# A nanobody against a YCII-related domain

A glutamate on a helix of the target, a bacterial YCII-related domain-containing protein, meets a tyrosine, a tryptophan and an arginine of the starting nanobody. Around it lies an acidic surface interspersed with small hydrophobic side chains.

Target: MFVISITYTKSASEIDALLTAHKQFLNEQYADGVFLMSGRKVPRSGGIIIADATDRAEVEAIIETDPFYIGGVAEYEITEFVPSMTAEALSVFRHISDRN

Starting binder: EVQLLESGGGLVQPGGSLRLSCAASGFTMSDYYMSWVRQAPGKGPEWVSGIIMKSGTTYYAASVKGRFTISRDNSKNTLYLQMNSLRAEDTAVYYCARRNAGSPNFSGYPRGQGTLVTVSS

Co-folded model of the target and the binder:
């Protein structure tokens, strides 16, 4: 699984101009099951996305279609992790043994 | 039940081309994100390409971009991978894989048995 950390590099007005398109991008990835959740950083400096993808190359390819990426208004940091422990409500994501 | 069947693999020389097919049954592909994933001997799975079957939006790994083309035919419930300018490093078993759309079960995906592609002189 992956944590995608988005850090804004442009003004709030430049971010807000792309926000509707960015939300449409997010909704497409939710519908496809690649993105699991996202939210605003506190304090507001960007966002976090949690993704269930095959590998980093898939995450990178998807990010390249993000209006924030295309518009050059944010930087992206991708961290892969193995969800070896979860709350019971998230047990479907728990990695117990060999990967598929 | 969900079934996926890959075909079109074989032996090809470097620079050659192959077209892979994936036929689905037990579900409607157009409701899903579909992908090609390959696994070379002794290596882990490597994502190659994906497509949002409804919209036709495509994604490629950097290693195959410009050489491979993912496509679909929703009326035939079928996914394709056109592979051009093949290299020895493309040698792998190629799997067609379904992602869940909005489902709580995201940790695994249905896939077929795979089709072997061997690129060798």
């Amino acid at each position: 699984m992956f944590v995608i950390s988005i850090t804004y590099t442009k003004s709030a007005s430049e971010i807000d101009a792309l926000l509707t398109a960015h939300k449409q991008f997010l909704n497409e990835q939710y519908a496809d099951g690649v993105f699991l959740m996202s939210g605003r950083k506190v304090p507001r400096s960007g966002g976090i996305i949690i993704a269930d993808a095959t590998d980093r190359a898939e995450v990178e390819a998807i990010i390249e279609t993000d209006p924030f990426y295309i518009g050059g208004v944010a930087e992206y940091e991708i961290t892969e992790f193995v969800p070896s422990m979860t709350a019971e409500a998230l047990s479907v994501f728990r990695h117990i043994s060999d990967r598929n | 039940e969900v079934q996926l069947l890959e075909s079109g693999g074989g032996l090809v020389q470097p620079g050659g081309s192959l077209r892979l097919s994936c036929a689905a049954s037990g579900f409607t592909m157009s409701d899903y994100y579909m992908s090609w994933v390959r696994q070379a001997p002794g290596k882990g799975p490597e994502w190659v390409s994906g497509i949002i079957m409804k919209s036709g939006t495509t994604y490629y790994a950097a290693s195959v971009k410009g050489r491979f083309t993912i496509s679909r035919d929703n009326s035939k419930n079928t996914l394709y991978l056109q592979m051009n300018s093949l290299r020895a490093e493309d040698t792998a078993v190629y799997y067609c894989a379904r992602r869940n759309a909005g489902s709580p079960n995201f940790s695994g995906y249905p896939r077929g048995q795979g089709t072997l592609v061997t690129v060798s002189s």

Numbering is sequential along each chain, not by an antibody scheme, and all mutations are in the binder. Structures and binding changes alike come from a predictive model, not from measurement.

## 1. Asn100Asp

Asn100, in CDR3, grazes target Asp32 and Gly33. Its mutation to aspartate is predicted to be strongly unfavorable. No reliable pose emerges, a loss that such faint contacts do not explain.

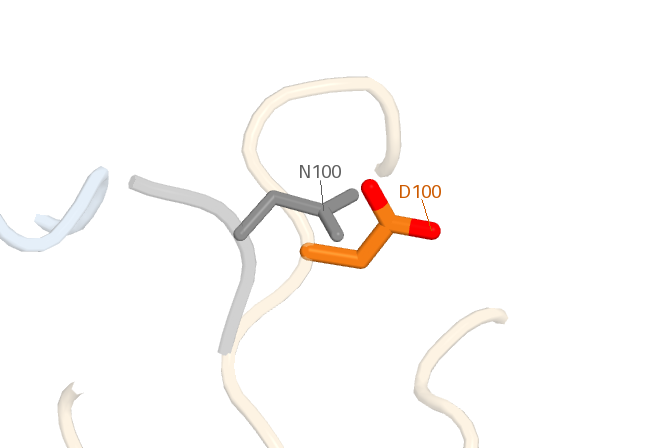
Asn100Asp overlaid on the earlier pose, with the old side chain gray and the new orange; target residues, blue elsewhere, are too distant to appear. In every panel, a dashed line is a polar contact in that particular model; the text goes by what most predictions agree on, which may be fewer bonds.

## 2. Thr57His and Tyr59Val

In CDR2, Thr57 brushes target Glu28, while Tyr59 hydrogen-bonds to target Gln29 and rests against Ala61, Ile62 and Thr65. Modelling places the double mutation far below the running best. The pose becomes uncertain. Valine is probably too short to replace the ring, although histidine may contribute.

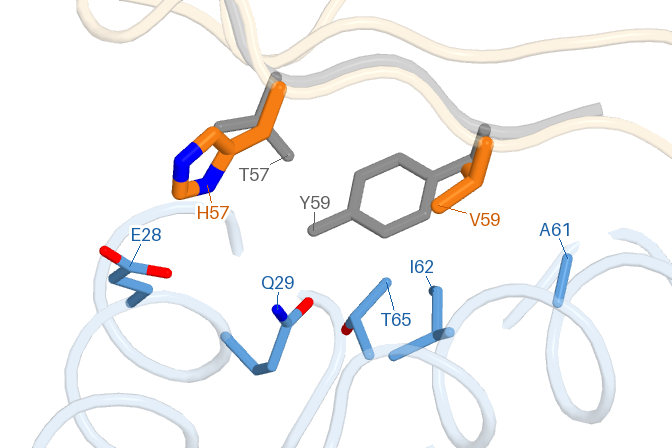
Tyr59Val and Thr57His with target Glu28, Gln29, Ala61, Ile62 and Thr65.

## 3. Tyr33Asn

Tyr33, in CDR1, lies against target Asp32 and Val34 and hydrogen-bonds to Glu58, the central glutamate. Computed binding with asparagine is much weaker. No convincing complex forms, plausibly because the small amide lacks tyrosine's reach and surface.

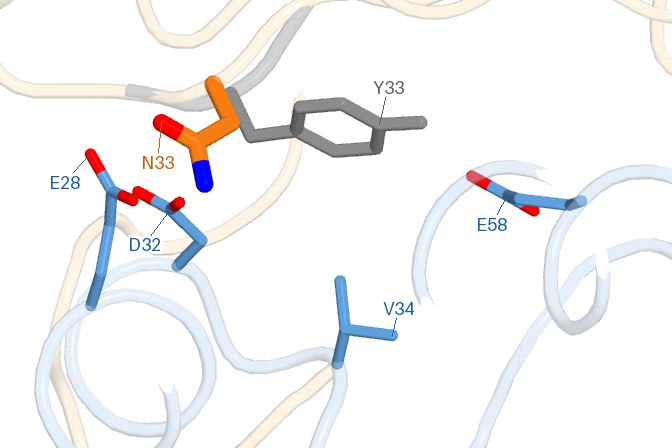
Tyr33Asn overlaid on the earlier pose, with target Glu28, Asp32, Val34 and Glu58.

## 4. Ile52Tyr and Phe106Tyr

Ile52, in CDR2, contacts target Glu28 and Asp32; Phe106, in CDR3, contacts target Asp52. With both changed to tyrosine, predicted binding rises, and this becomes the running best. Tyr52 keeps the old contacts and adds a hydrogen bond to target Gln29, whereas Tyr106 only skims target Arg94 and His95. The new bond is a likely contributor, but the mutations arrive together.

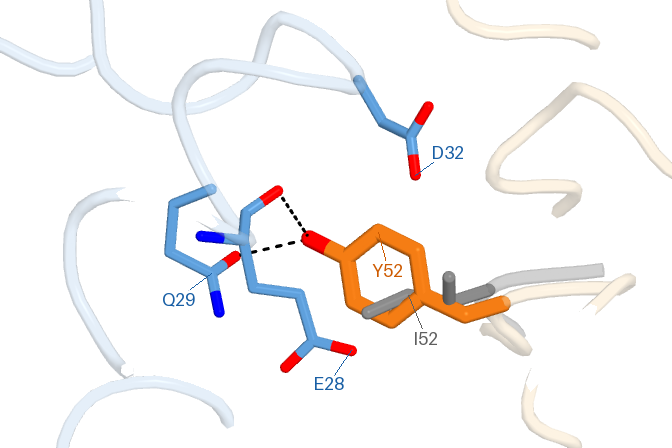
Ile52Tyr with target Glu28, Gln29 and Asp32.

## 5. Tyr33His and Tyr59Lys

These tyrosines hydrogen-bond to target Glu58 and Gln29, respectively. Grafting the mutations onto the running best loosens its modelled grip. His33 retains only target Asp32, and Lys59 only target Ala61 and Ile62. Hydrogen bonds from binder Trp47 to target Glu58 and from binder Tyr52 to target Gln29 also disappear. Positive charge apparently cannot make up for a poorer fit, even on an acidic surface.

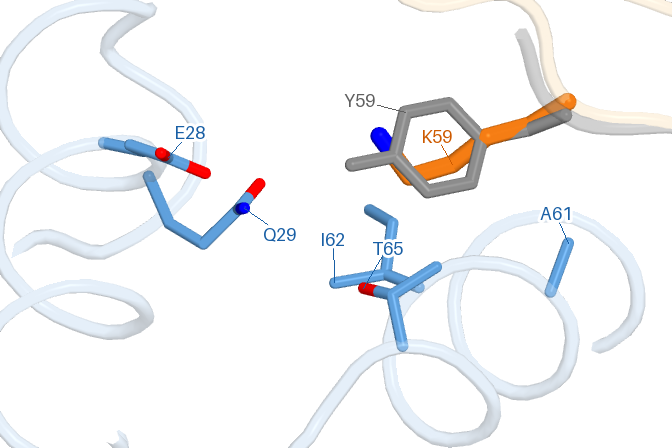
Tyr59Lys with target Glu28, Gln29, Ala61, Ile62 and Thr65.

## 6. Tyr59Gly, Arg99Val and Tyr106Val

Arg99, in CDR3, forms a salt bridge with target Glu58, bonds to the Asp52 backbone and leans on Asp32 and Val34. Binder Tyr59 spans two target helices, and Tyr106 makes marginal contact. The prediction for the three mutations is highly unfavorable. No dependable pose remains, probably because both a packed ring and a charge pair are removed.

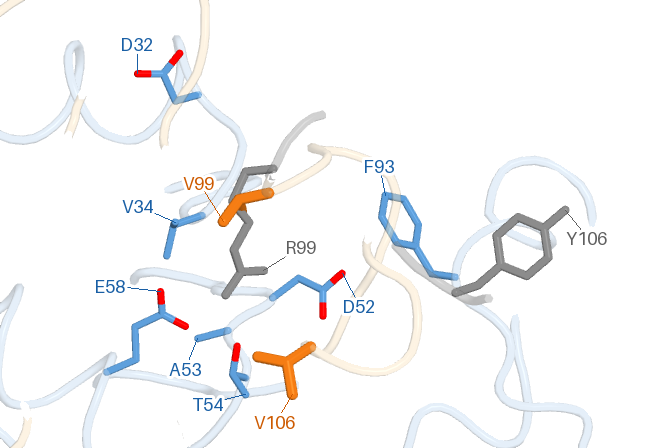
Arg99Val and Tyr106Val overlaid on the earlier pose, with target residues including Asp52, Glu58 and Phe93.

## 7. Asn100Asp and Tyr106Phe

Asn100 lightly touches target Asp32, as Tyr106 does target Arg94 and His95. The model places the variant about level with the running best, which is retained. Asp100 has no lasting partner, Phe106 grazes target Thr54, and binder Thr57 gains a hydrogen bond to target Glu28. This sequence differs from that of trial 1 only by Tyr52, suggesting that this tyrosine helps the interface tolerate the aspartate.

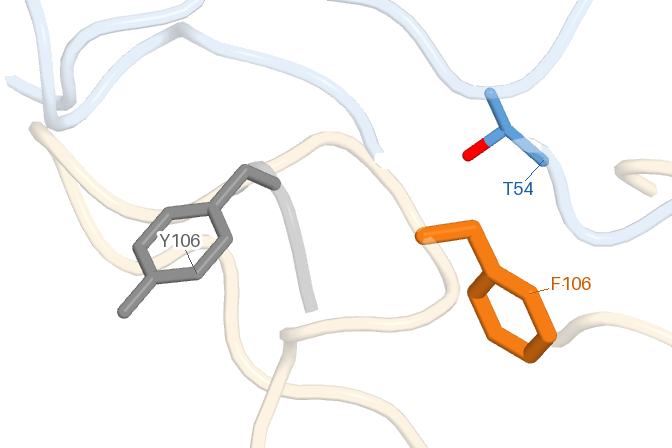
Tyr106Phe with target Thr54, the old binder overlaid on the new pose.

## 8. Tyr59Phe and Arg99Leu

Tyr59 bonds to target Gln29, and Arg99 pairs with target Glu58. The mutations give far weaker computed binding. The model finds no trustworthy pose. Both replacements keep hydrophobic bulk, so the missing polar groups are the likely cause, in unknown shares.

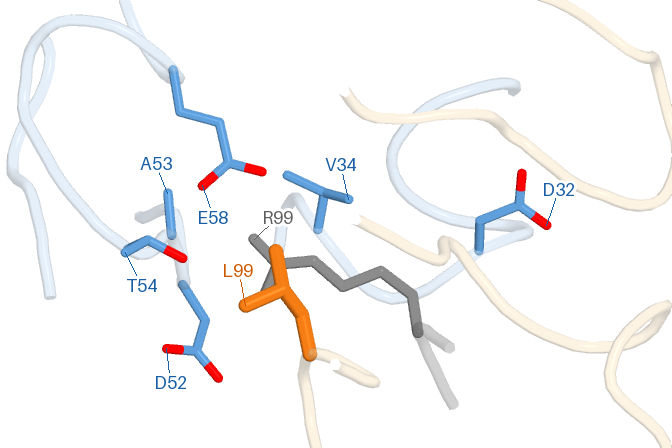
Arg99Leu with target Asp32, Val34, Asp52, Ala53, Thr54 and Glu58.

## 9. Arg99Leu and Tyr106Gly

Arg99 links target Glu58 and Asp52, while Tyr106 sits loosely by target Arg94 and His95. With leucine and glycine, predicted binding drops sharply. The pose is unresolved even with binder Tyr59 intact. This points toward the lost arginine, although glycine could also slacken CDR3.

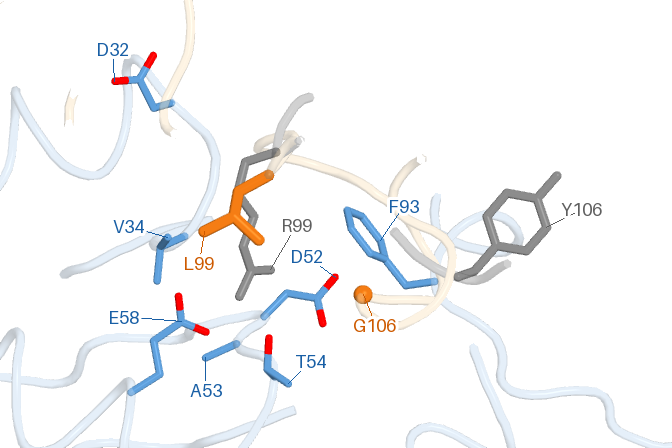
Arg99Leu and Tyr106Gly overlaid on the earlier pose, with target residues including Asp52, Glu58 and Phe93.

## 10. Ala101Arg

Ala101, in CDR3, sits against target Asp32. Introducing arginine leaves the modelled grip essentially unchanged, and the running best stands. Arg101 forms a salt bridge with target Asp32 and bonds to the Ala31 backbone; binder Arg99 gains a salt bridge with target Asp52. The cost of desolvating these charges may cancel their attraction.

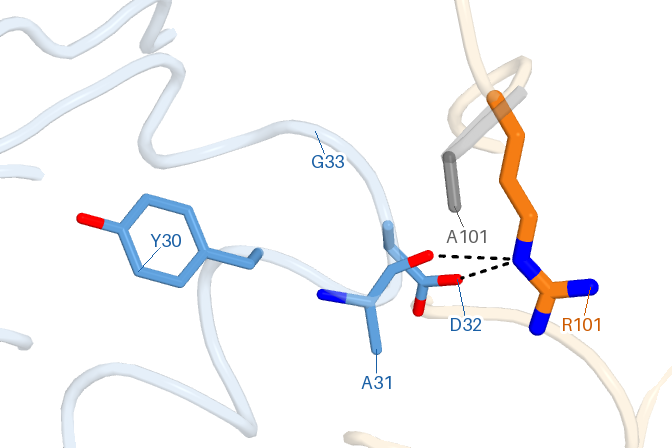
Ala101Arg with target Tyr30, Ala31, Asp32 and Gly33.

## 11. Tyr52Phe

Tyr52 lies along target Glu28, Gln29 and Asp32, hydrogen-bonding to Gln29. Removing its hydroxyl is predicted to be unfavorable. Phe52 still meets both acidic residues but loses target Gln29, implying that the hydroxyl supplies something the ring alone cannot.

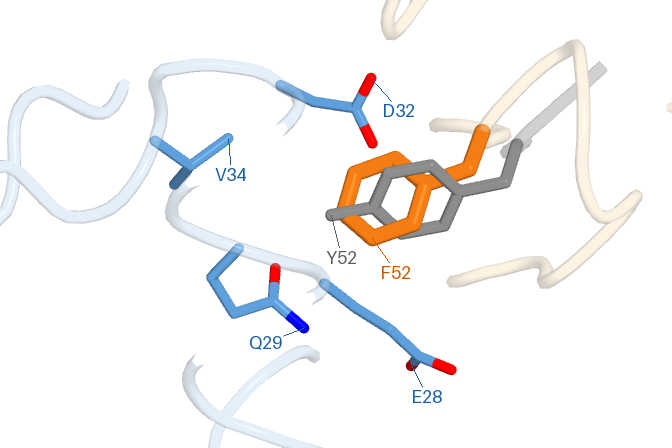
Tyr52Phe with target Glu28, Gln29, Asp32 and Val34.

## 12. Met53Ser, Ala101Arg and Ser103Ile

Met53 in CDR2 and Ser103 in CDR3 have no persistent partners; Ala101 contacts target Asp32. Modelling ranks the variant above the running best, and all three mutations are carried forward. Ser53 hydrogen-bonds to target Asp32 through backbone and side chain, Arg101 bonds to the target's Ala31 backbone, and Ile103 brushes target Asp52. Since Ala101Arg alone changes little, Ser53 is a plausible source of the gain, though it is not isolated.

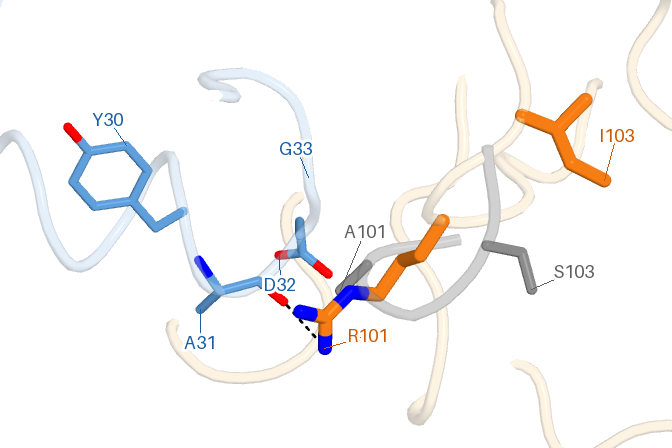
Ala101Arg and Ser103Ile with target Tyr30, Ala31, Asp32 and Gly33.

## 13. Tyr52Ile and Pro104Leu

Tyr52 bonds to target Gln29, and Pro104, in CDR3, nestles against target Val92 and Phe93. Predicted binding holds about steady, and neither mutation is kept. Ile52 loses target Gln29 and Leu104 disengages, but the pose shifts: binder Ile103 takes over the hydrophobic patch, and Tyr106 also reaches target Val92. This repacking may offset the losses.

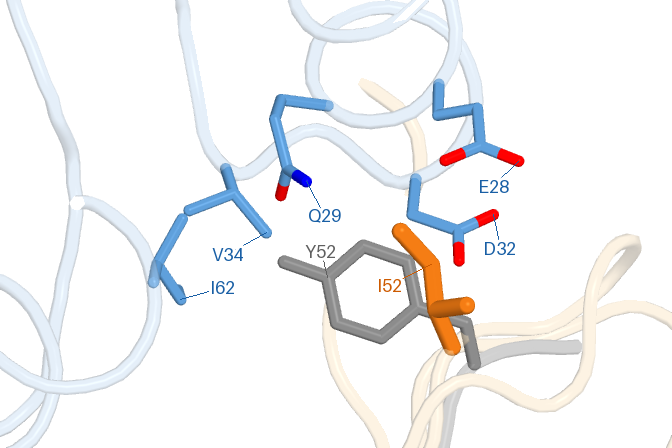
Tyr52Ile with target Glu28, Gln29, Asp32, Val34 and Ile62.

## 14. Tyr32Glu, Tyr33Val and Tyr52Gln

Binder Tyr32, in CDR1, skims target Asp32; Tyr33 bonds to target Glu58, and Tyr52 to target Gln29. Computation gives weaker binding for the triple mutation. Glu32 makes no stable contact, while Val33 and Gln52 meet only target Asp32, the glutamine with a hydrogen bond. That bond seemingly cannot repay the lost rings and hydroxyls.

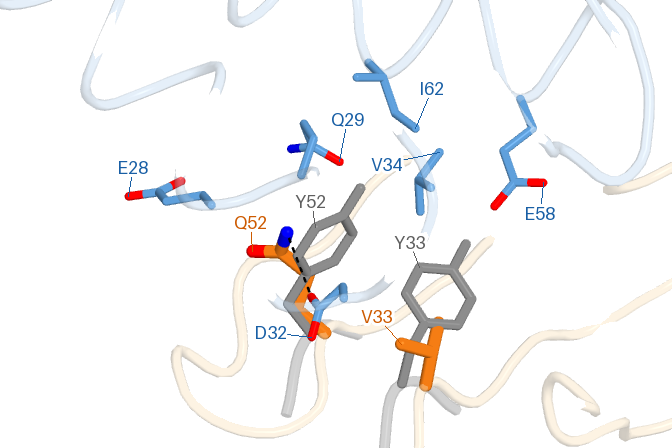
Tyr52Gln and Tyr33Val with target residues including Gln29, Asp32 and Glu58.

## 15. Tyr52Ser

Tyr52 covers target Glu28, Gln29 and Asp32. With serine, binding rises in the model, giving a new running best. Ser52 hydrogen-bonds to target Glu28. Binder Arg99 gains contact with target Gly33 and Tyr106 with target Phe93, while Tyr33 leaves target Val34. A hydroxyl on a short side chain may preserve polar recognition while letting neighboring loops settle.

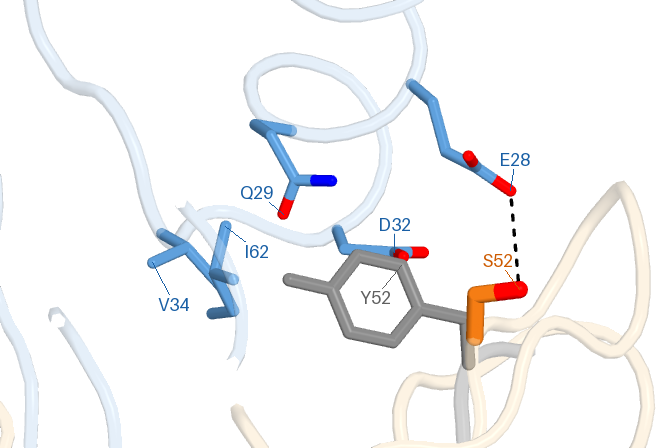
Tyr52Ser with target Glu28, Gln29, Asp32, Val34 and Ile62.

## 16. Ser52Tyr, Pro104Lys and Tyr109Ala

Ser52 bonds to target Glu28, Pro104 rests on target Val92 and Phe93, and Tyr109, in CDR3, grazes target Asp52. Together the mutations loosen the predicted grip. Tyr52 recovers target Gln29, but Lys104 only brushes the target and Ala109 loses contact. Binder Asn105 gives up its hydrogen bonds to target Asp52 and Ala53, as does Trp47 its bond to target Glu58. Reversing trial 15 probably costs something, and lysine may suit the hydrophobic patch poorly.

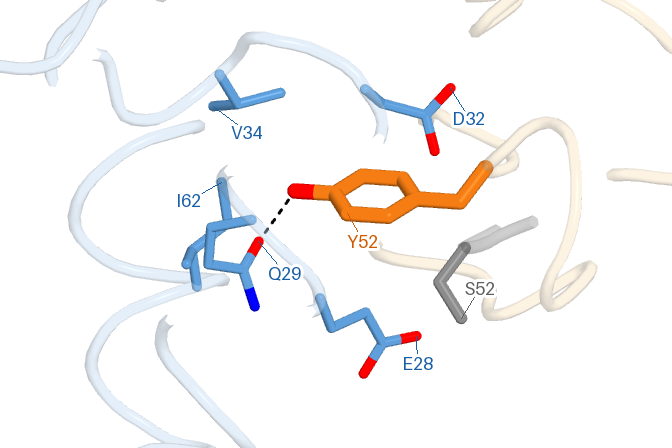
Ser52Tyr with target Glu28, Gln29, Asp32, Val34 and Ile62.

## 17. Tyr59Phe, Arg99Tyr and Pro104Trp

Tyr59 bonds to target Gln29, Arg99 bonds to the target's Asp52 backbone, and Pro104 covers target Val92 and Phe93. The prediction puts this variant below the running best. Phe59 keeps its packing without the hydrogen bond, and Trp104 leaves the patch for target Asp52. Tyr99 bonds to target Thr54 and Glu58, which may explain why a pose survives here, unlike in the earlier variants with valine or leucine. No single mutation can be blamed.

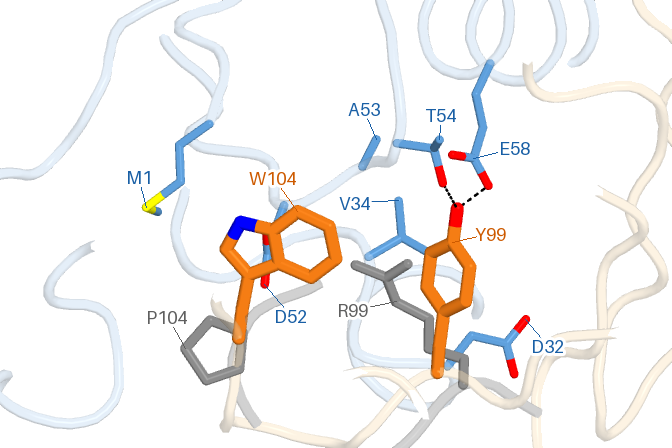
Arg99Tyr and Pro104Trp with target residues including Val34, Asp52, Thr54 and Glu58.

## What the target favors

The best design comes from trial 15, with a confidently modelled interface and far better predicted binding than the start. It carries Ile52Ser, Met53Ser, Ala101Arg, Ser103Ile and Phe106Tyr.

Final binder: EVQLLESGGGLVQPGGSLRLSCAASGFTMSDYYMSWVRQAPGKGPEWVSGISSKSGTTYYAASVKGRFTISRDNSKNTLYLQMNSLRAEDTAVYYCARRNRGIPNYSGYPRGQGTLVTVSS

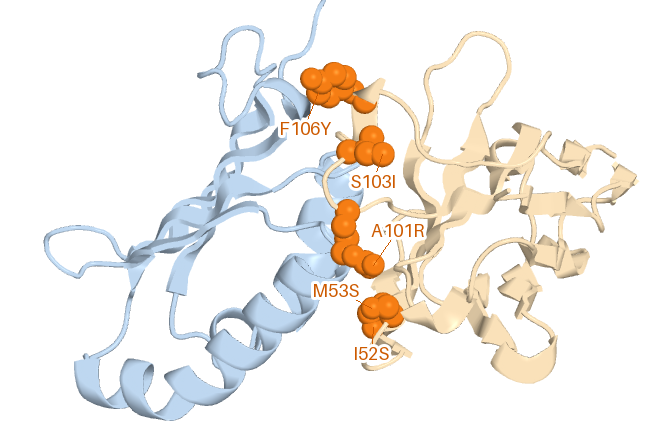
The final complex, with the target pale blue, the binder pale orange and side chains that differ from the start as orange spheres.

The predictions favor aromatic side chains that also hydrogen-bond: binder Tyr33 at target Glu58, and Tyr59 at target Gln29. Framework Trp47 also bonds to target Glu58, and Lys65 pairs with target Glu64, though neither is tested by mutation. In CDR2, small hydroxyl-bearing residues are preferred, with Ser52 facing target Glu28 and Ser53 facing target Asp32.

In CDR3, the model favors a long polar side chain at 99, where arginine reaches the target's Asp52 backbone, and nonpolar cover for target Val92 and Phe93, supplied by Pro104. Binder Arg101, Asn105 and Tyr106 bond to further stretches of target backbone.

The predictions discourage shrinking the rings at binder positions 33 and 59, making 99 aliphatic, or leaving a ring without its hydroxyl at 52, although much of this evidence comes from combined mutations. On this acidic site, they reward well-placed hydrogen bonds more than added positive charge.